# Fitting a β-sheet minibinder to a helical hydrolase surface

A protein surface that mixes aromatic and aliphatic side chains with charged ones poses a double problem: a binder must cover the nonpolar groups while leaving the polar ones either solvated or paired. The site considered here is such a surface, formed by helices and loops of a predicted acetyltransferase or hydrolase with the α/β hydrolase fold, from Eubacteriales. A 70-residue minibinder meets it with side chains from five strands.

Target sequence: MEVLKETGASKVNVIAHSKGGLDTRYAISRLGMSQYVASLTTINTPHRGCEFADYLLDKIPEAAKQKIADGYNAALKKLGDLKPDFLAAVEDLTASACRNLNEEVVDQPNVYYQSVGSKLNVASGGRFPLNFSYELVKYFDGSNDGLVSESSFPWGEDYHFLTVDGKRGISHGDMIDLNRENIQGFDVREFYVELVHGLKEKGL

Starting binder: GSKTVFIVVTKNEDGSYKDIAIFITTDEAFYELIYREGRALILRLNPDETIEARVEDITAEEFFEIAESI

A model of the two together, with the target as the first chain:
């Protein structure tokens, strides 16, 4: 496209998955990055946290938390995560942490914000550990992508909620094509092509 | 064999159970059992990384009986 050749030192569009969306919101608001960012699209970002995370961290004794974390970390290591830290990941999902962030971080007027979310339809649609956490999140928060509740995703001017028919659904990991699985009715790579195209159509 | 159990209990002011969490590790499975206000989640993680899950509307006594059966 001729526009791509002519856009020099312009602002960037950021697409951020999960906690990366929160980190980017913080950077734009508090670290002076708004002058470099044209837009932020968050993908399955826990903008409002998850109650299961608060339950796990606040009401369960440290010894029990560690036993749970040992199980998750062993599975994550088998899946290729060299230094898994499930408890640290859960700490970023708490409703209290996200409330504190939201009180300190204000969306900047010259940045376009939008969000994307998805859901699993059944636990087995997610690979471990998402199949296990899906049932836990469902018990506390309901509809979820295997890790993050649906109610936590909406943010900004536009919100896109992705679903497919059938039993599988679209998991937290599917949104970054983690397991490179085919999903009937949804092509994650085509989704991102269309997302970028839509940003360009908005002049971003 | 070897079995490790962790129990977390929160009670109401009148002594009735409010929240119960029970975590059971055996040689063959990991269980997470959660009870809140008459409703229980019973999870088992199998060695092949599949899960078995059910939600029951039960009493705290019935919840403990399920945990004891494991």
């Amino acid at each position: 496209m001729e526009v791509l050749k002519e856009t020099g030192a312009s602002k960037v569009n950021v697409i951020a998955h999960s906690k990366g969306g929160l980190d980017t919101r913080y950077a734009i608001s508090r670290l002076g990055m708004s002058q470099y960012v044209a837009s932020l699209t968050t993908i399955n970002t826990p903008h409002r946290g998850c109650e299961f995370a608060d339950y796990l961290l606040d009401k369960i004794p440290e010894a029990a938390k560690q036993k749970i974390a040992d199980g998750y970390n062993a599975a994550l290591k088998k899946l290729g995560d060299l230094k898994p830290d499930f408890l640290a990941a859960v700490e970023d999902l708490t409703a209290s942490a996200c409330r504190n962030l939201n009180e300190e971080v204000v969306d900047q007027p010259n940045v376009y914000y939008q969000s994307v979310g998805s859901k699993l339809n059944v636990a087995s649609g997610g690979r471990f550990p998402l199949n296990f956490s899906y049932e836990l999140v469902k018990y506390f928060d309901g509809s979820n992508d295997g890790l993050v509740s649906e109610s936590s995703f909406p943010w900004g001017e536009d919100y896109h909620f992705l679903t497919v028919d059938g039993k599988r659904g679209i998991s937290h990991g599917d949104m970054i094509d983690l397991n490179r699985e085919n999903i009937q009715g949804f092509d994650v790579r085509e989704f991102y092509v269309e997302l970028v195209h839509g940003l360009k159509e908005k002049g971003l | 064999g070897s079995k490790t159990v962790f129990i977390v209990v929160t009670k109401n002011e009148d002594g009735s159970y409010k929240d119960i969490a029970i975590f059971i590790t055996t040689d063959e499975a990991f269980y997470e059992l959660i009870y809140r206000e008459g409703r229980a989640l019973i999870l088992r993680l199998n060695p092949d990384e599949t899960i078995e899950a059910r939600v029951e509307d039960i009493t705290a006594e019935e919840f403990f009986e399920i945990a004891e059966s494991i």

All structures and effects on binding described here come from computational prediction, not from measurement. Each mutant is built on and compared with the reference, the best design up to that point. Substitutions are always in the binder.

## Strands 3 to 5 and the aromatic patch

With E32->G/L41->I/A53->V, predicted affinity falls. In the starting binder, E32 on strand 3 lies against target L136, L41 on strand 4 against target L136 and Y139, and A53 on strand 5 against target E135. The mutant cannot be placed reliably, so its contacts are unknown. Removing one side chain and adding β-branching to two others may disturb the fit of this row, but the effects cannot be separated.

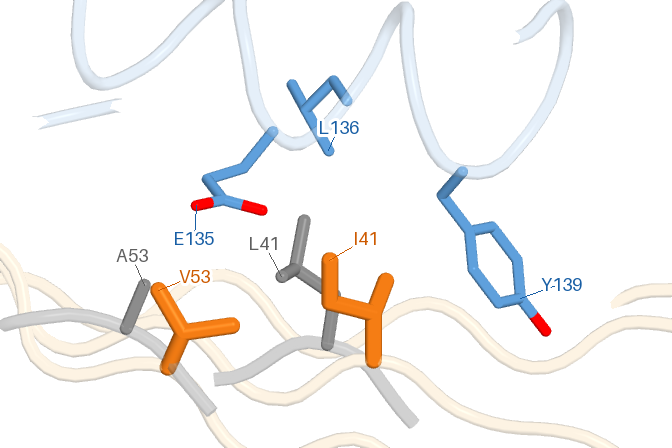
Binder substitutions L41->I and A53->V beside target E135, L136 and Y139, with old side chains in gray, new ones in orange and target residues in blue. Each close-up shows one of several predicted models, with close polar atoms joined by dashes; some don't hold up in repeat predictions, and the text doesn't count them.

L41->H alone is predicted to diminish binding. No dependable binding mode emerges, but the more polar imidazole is plausibly a poorer partner than leucine for target L136 and the ring of Y139.

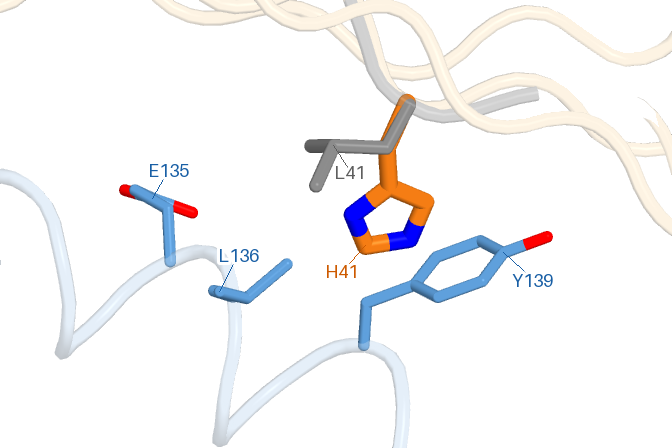
L41->H laid onto the reference pose, with target E135, L136 and Y139.

The mutant L43->F/L45->V is expected to be a weaker binder. Both leucines of strand 4 touch target F132 in the reference, with L43 also meeting target E135 and L45 target F128. The mutant's position is uncertain; phenylalanine might crowd the first site, or valine might fall short of the rings at the second.

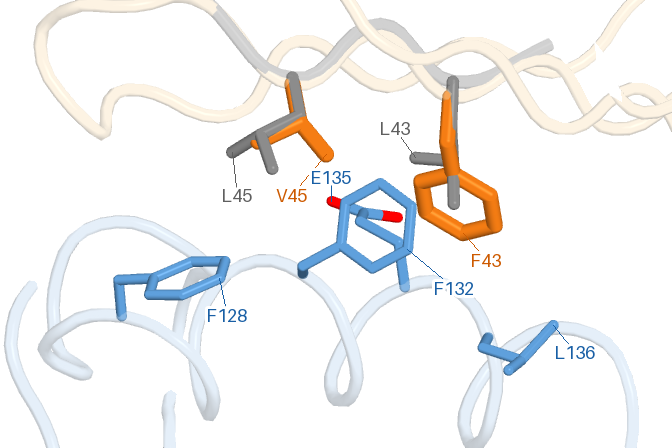
L43->F and L45->V laid onto the reference pose, with target F128, F132, E135 and L136.

For E32->L/R36->F/R39->I, the predicted effect is negative. In the reference, both binder arginines make backbone hydrogen bonds to target Y139, and R36 rests against target F140, though close to the like charge of target K59. Replacing three charged residues with hydrophobic ones leaves no well-defined complex, so contacts cannot show which is responsible.

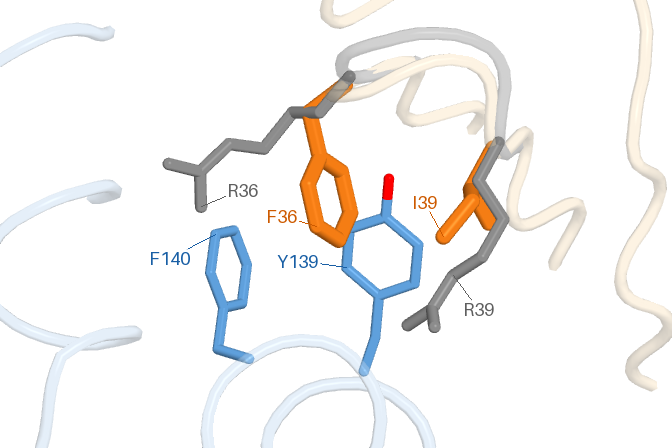
R36->F and R39->I laid onto the reference pose, with target Y139 and F140.

## Strand 1 and the proline loop

F6->E is predicted to boost binding greatly, and this mutant becomes the reference. The phenylalanine on strand 1 lies against target A63, A64 and K67, whereas the glutamate meets target P61, in the loop preceding that helix. Other binder residues adjust: F23 exchanges target I68 for P61, F30 reaches target A64, and E32 gains a hydrogen bond to target Y55. A flexible acidic side chain generally suits the start of a helix, and losing the bulky ring may let the sheet settle more favorably.

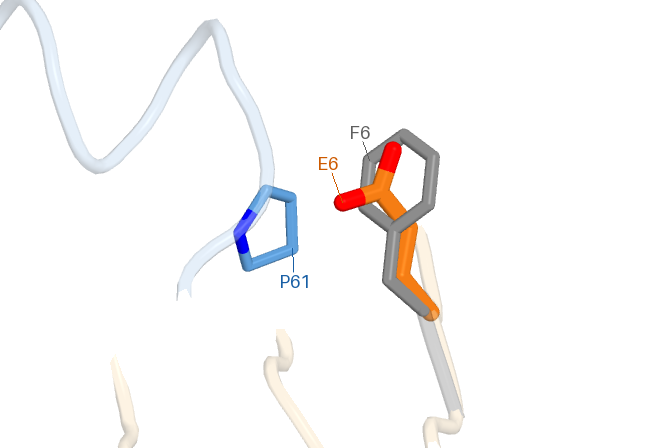
F6->E beside target P61, with the old binder laid onto the new pose.

## The edge formed by strands 4 and 5

Predicted affinity falls steeply with A40->M/E49->L. Locally, little changes: binder position 40 still only grazes target Y139, and L49 keeps both the contact with target F128 and the backbone hydrogen bond to target N131. Elsewhere, binder R36 loses a salt bridge to target E51, and binder L45 parts from target F132. These indirect losses may contribute, but cannot be assigned to either substitution.

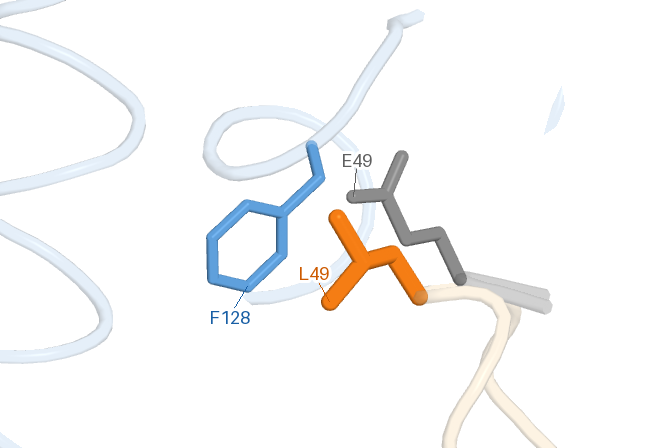
E49->L beside target F128.

A53->G is predicted to be severely damaging. It removes the methyl group that touches target E135, and the binder no longer adopts a reliable position. Because glycine also favors strand structure poorly, the cost may reflect a looser strand 5 as well as lost contact.

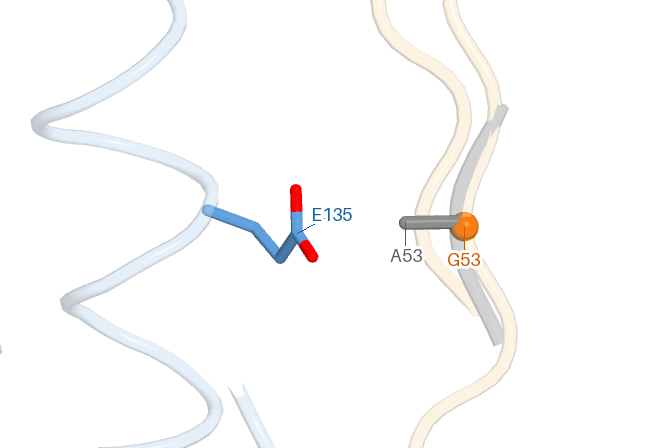
A53->G laid onto the reference pose, with target E135.

The neighboring substitution E52->D is predicted to be tolerated, with no gain, and is not kept. Neither acid has a persistent contact with the target. Binder F30 loses target A64 and binder E32 loses target Y55, which suggests that these contacts are dispensable here.

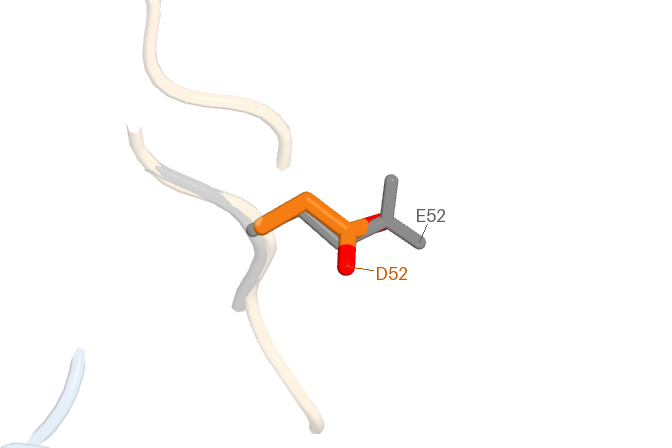
E52->D with the old binder laid onto the new pose and no target residue near enough to draw.

## Strand 2 and its neighbors

F23->Y leaves predicted affinity essentially unchanged, and the reference stands. The ring on strand 2 keeps target I60 but trades K59 and P61 for A64 and I68, while binder V8 picks up the two vacated residues. Binder E32 again loses target Y55. The added hydroxyl appears to redistribute contacts without improving the overall fit.

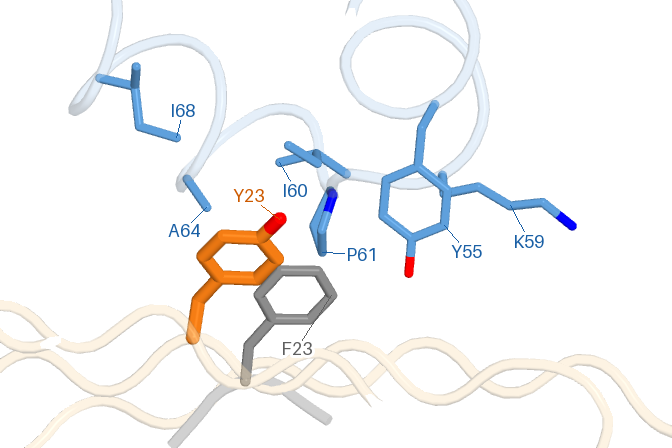
F23->Y among target Y55, K59, I60, P61, A64 and I68.

The pair A21->S/F23->A is predicted to be advantageous and is carried forward. Where A21 only brushes target Y55, serine hydrogen-bonds to it and touches target P61. The shortened residue 23 retains only target P61, yet binder V8 gains target K59 and P61, and binder E6 forms a hydrogen bond to the backbone of target A63. Small side chains on strand 2 may let the target loop sit closer to the sheet, outweighing the packing that binder E32 loses against target Y55 and L136.

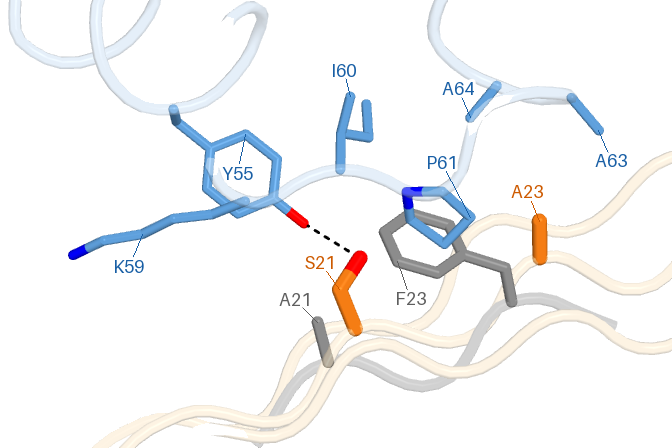
A21->S and F23->A among target Y55, K59, I60, P61, A63 and A64.

For S21->A/I34->L, the predicted effect is neutral, and neither substitution is retained. Alanine gives up the hydrogen bond but still touches target Y55 and P61. On strand 3, leucine keeps the isoleucine's contacts with target Y55, Y139 and F140 and adds L136. The serine hydroxyl thus seems inessential, although the leucine could be compensating for its loss.

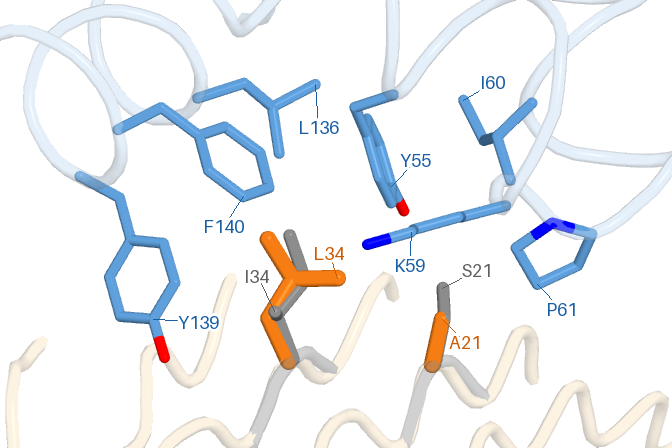
S21->A and I34->L among target Y55, K59, I60, P61, L136, Y139 and F140.

## Across the sheet

Y35->V/A40->V is expected to be a much weaker binder. Both original residues only skim target Y139, and neither valine makes a lasting contact. Binder D19 loses its salt bridge with target K59 and binder E32 loses target I60, although binder R36 also escapes the like charge of K59. An indirect shift of the sheet is possible, but the local contacts do not explain so large an effect.

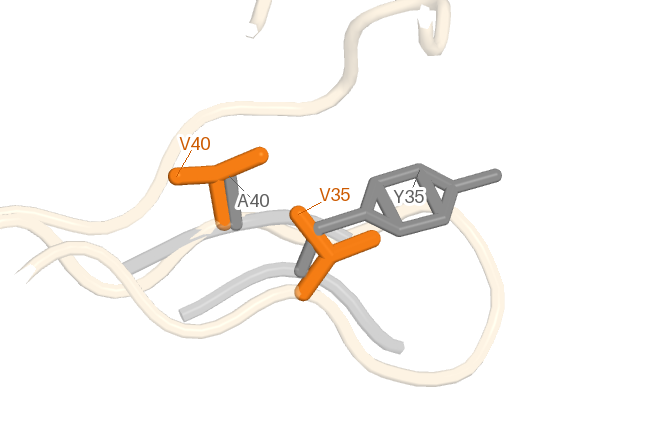
Y35->V and A40->V with the old binder laid onto the new pose and no target residue near enough to draw.

E6->M/L43->D is predicted to diminish binding sharply. The resulting complex is too uncertain to interpret, but the reference suggests two liabilities. Methionine cannot reproduce a carboxylate's hydrogen bond to the backbone of target A63. Aspartate brings a negative charge beside target E135, where leucine also covers the nonpolar F132 and L136 of the target.

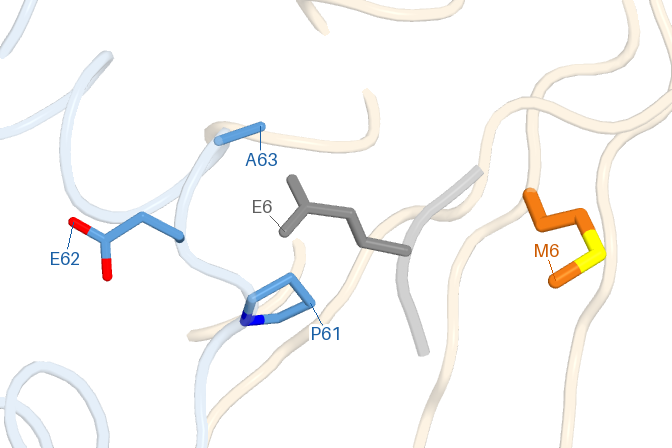
E6->M laid onto the reference pose, with target P61, E62 and A63.

Predicted affinity holds steady with R39->K, which is not adopted. Lysine preserves both the packing against target Y139 and the backbone hydrogen bond to it, consistent with an exchange between two long, basic side chains.

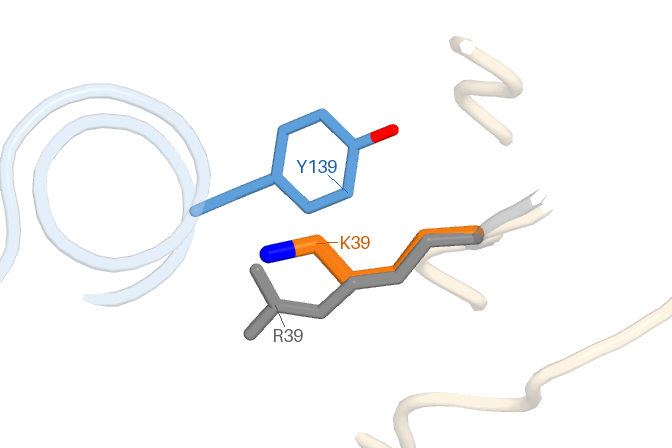
R39->K beside target Y139.

With V9->A/E32->V/I51->V, predicted affinity rises, and the mutant becomes the reference. Binder position 9 has no stable target contact before or after. At position 32, valine gives up the hydrogen bond to target Y55 and the contact with target I60, meeting target F132 instead. Binder V51 keeps target N131 and F132 while releasing A123 and E135, and binder E6 gains target E62. Replacing a carboxylate with a compact, strand-favoring hydrophobe near an aromatic ring is a plausible source of the gain, though no mutant isolates it.

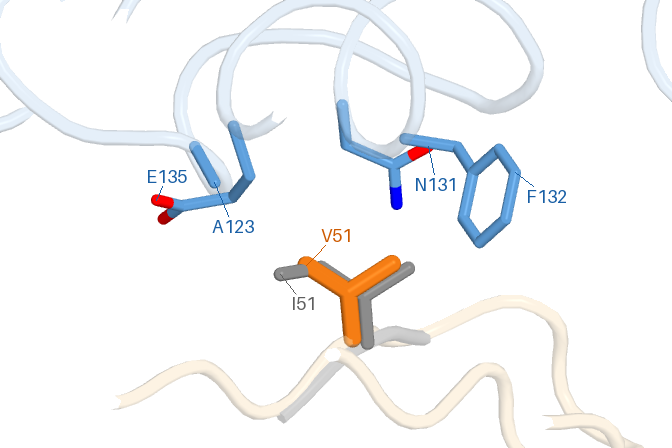
I51->V beside target A123, N131, F132 and E135.

## The whole interface

The best design overall carries F6->E/V9->A/A21->S/F23->A/E32->V/I51->V. Its interface is modelled with confidence, and it is expected to be a far stronger binder than the starting design.

Final binder: GSKTVEIVATKNEDGSYKDISIAITTDEAFYVLIYREGRALILRLNPDETVEARVEDITAEEFFEIAESI

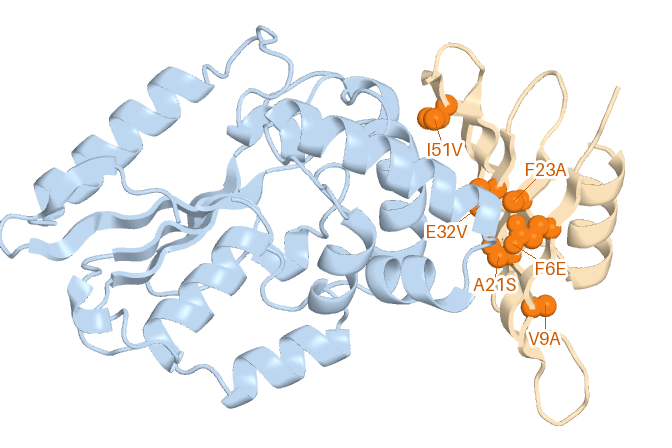
The final complex, with the target in pale blue, the binder in pale orange and side chains that differ from the start as orange spheres.

The predictions favor a largely aliphatic binder surface over target F128, F132, L136, Y139 and F140. It comprises leucines at 41, 43 and 45, isoleucine or leucine at 34, and valines at 32 and 51, flanked by F30 and by A53 against target E135. Binder position 39 accepts arginine or lysine beside target Y139. Around target P61, the clearest preference is for glutamate over phenylalanine at binder position 6, where it can hydrogen-bond to the backbone of target E62 and A63, accompanied by small residues at 21 and 23. Salt bridges from binder D19 to target K59 and from binder R36 to target E51 complete the modelled interface.

Single substitutions argue against histidine at binder position 41 and glycine at 53. With less certainty, since they occur only in combinations, the predictions also disfavor aspartate or phenylalanine at 43, valine at 35 or 45, larger residues at 40, and hydrophobic replacements for the binder's charged E6, R36, R39 and E49.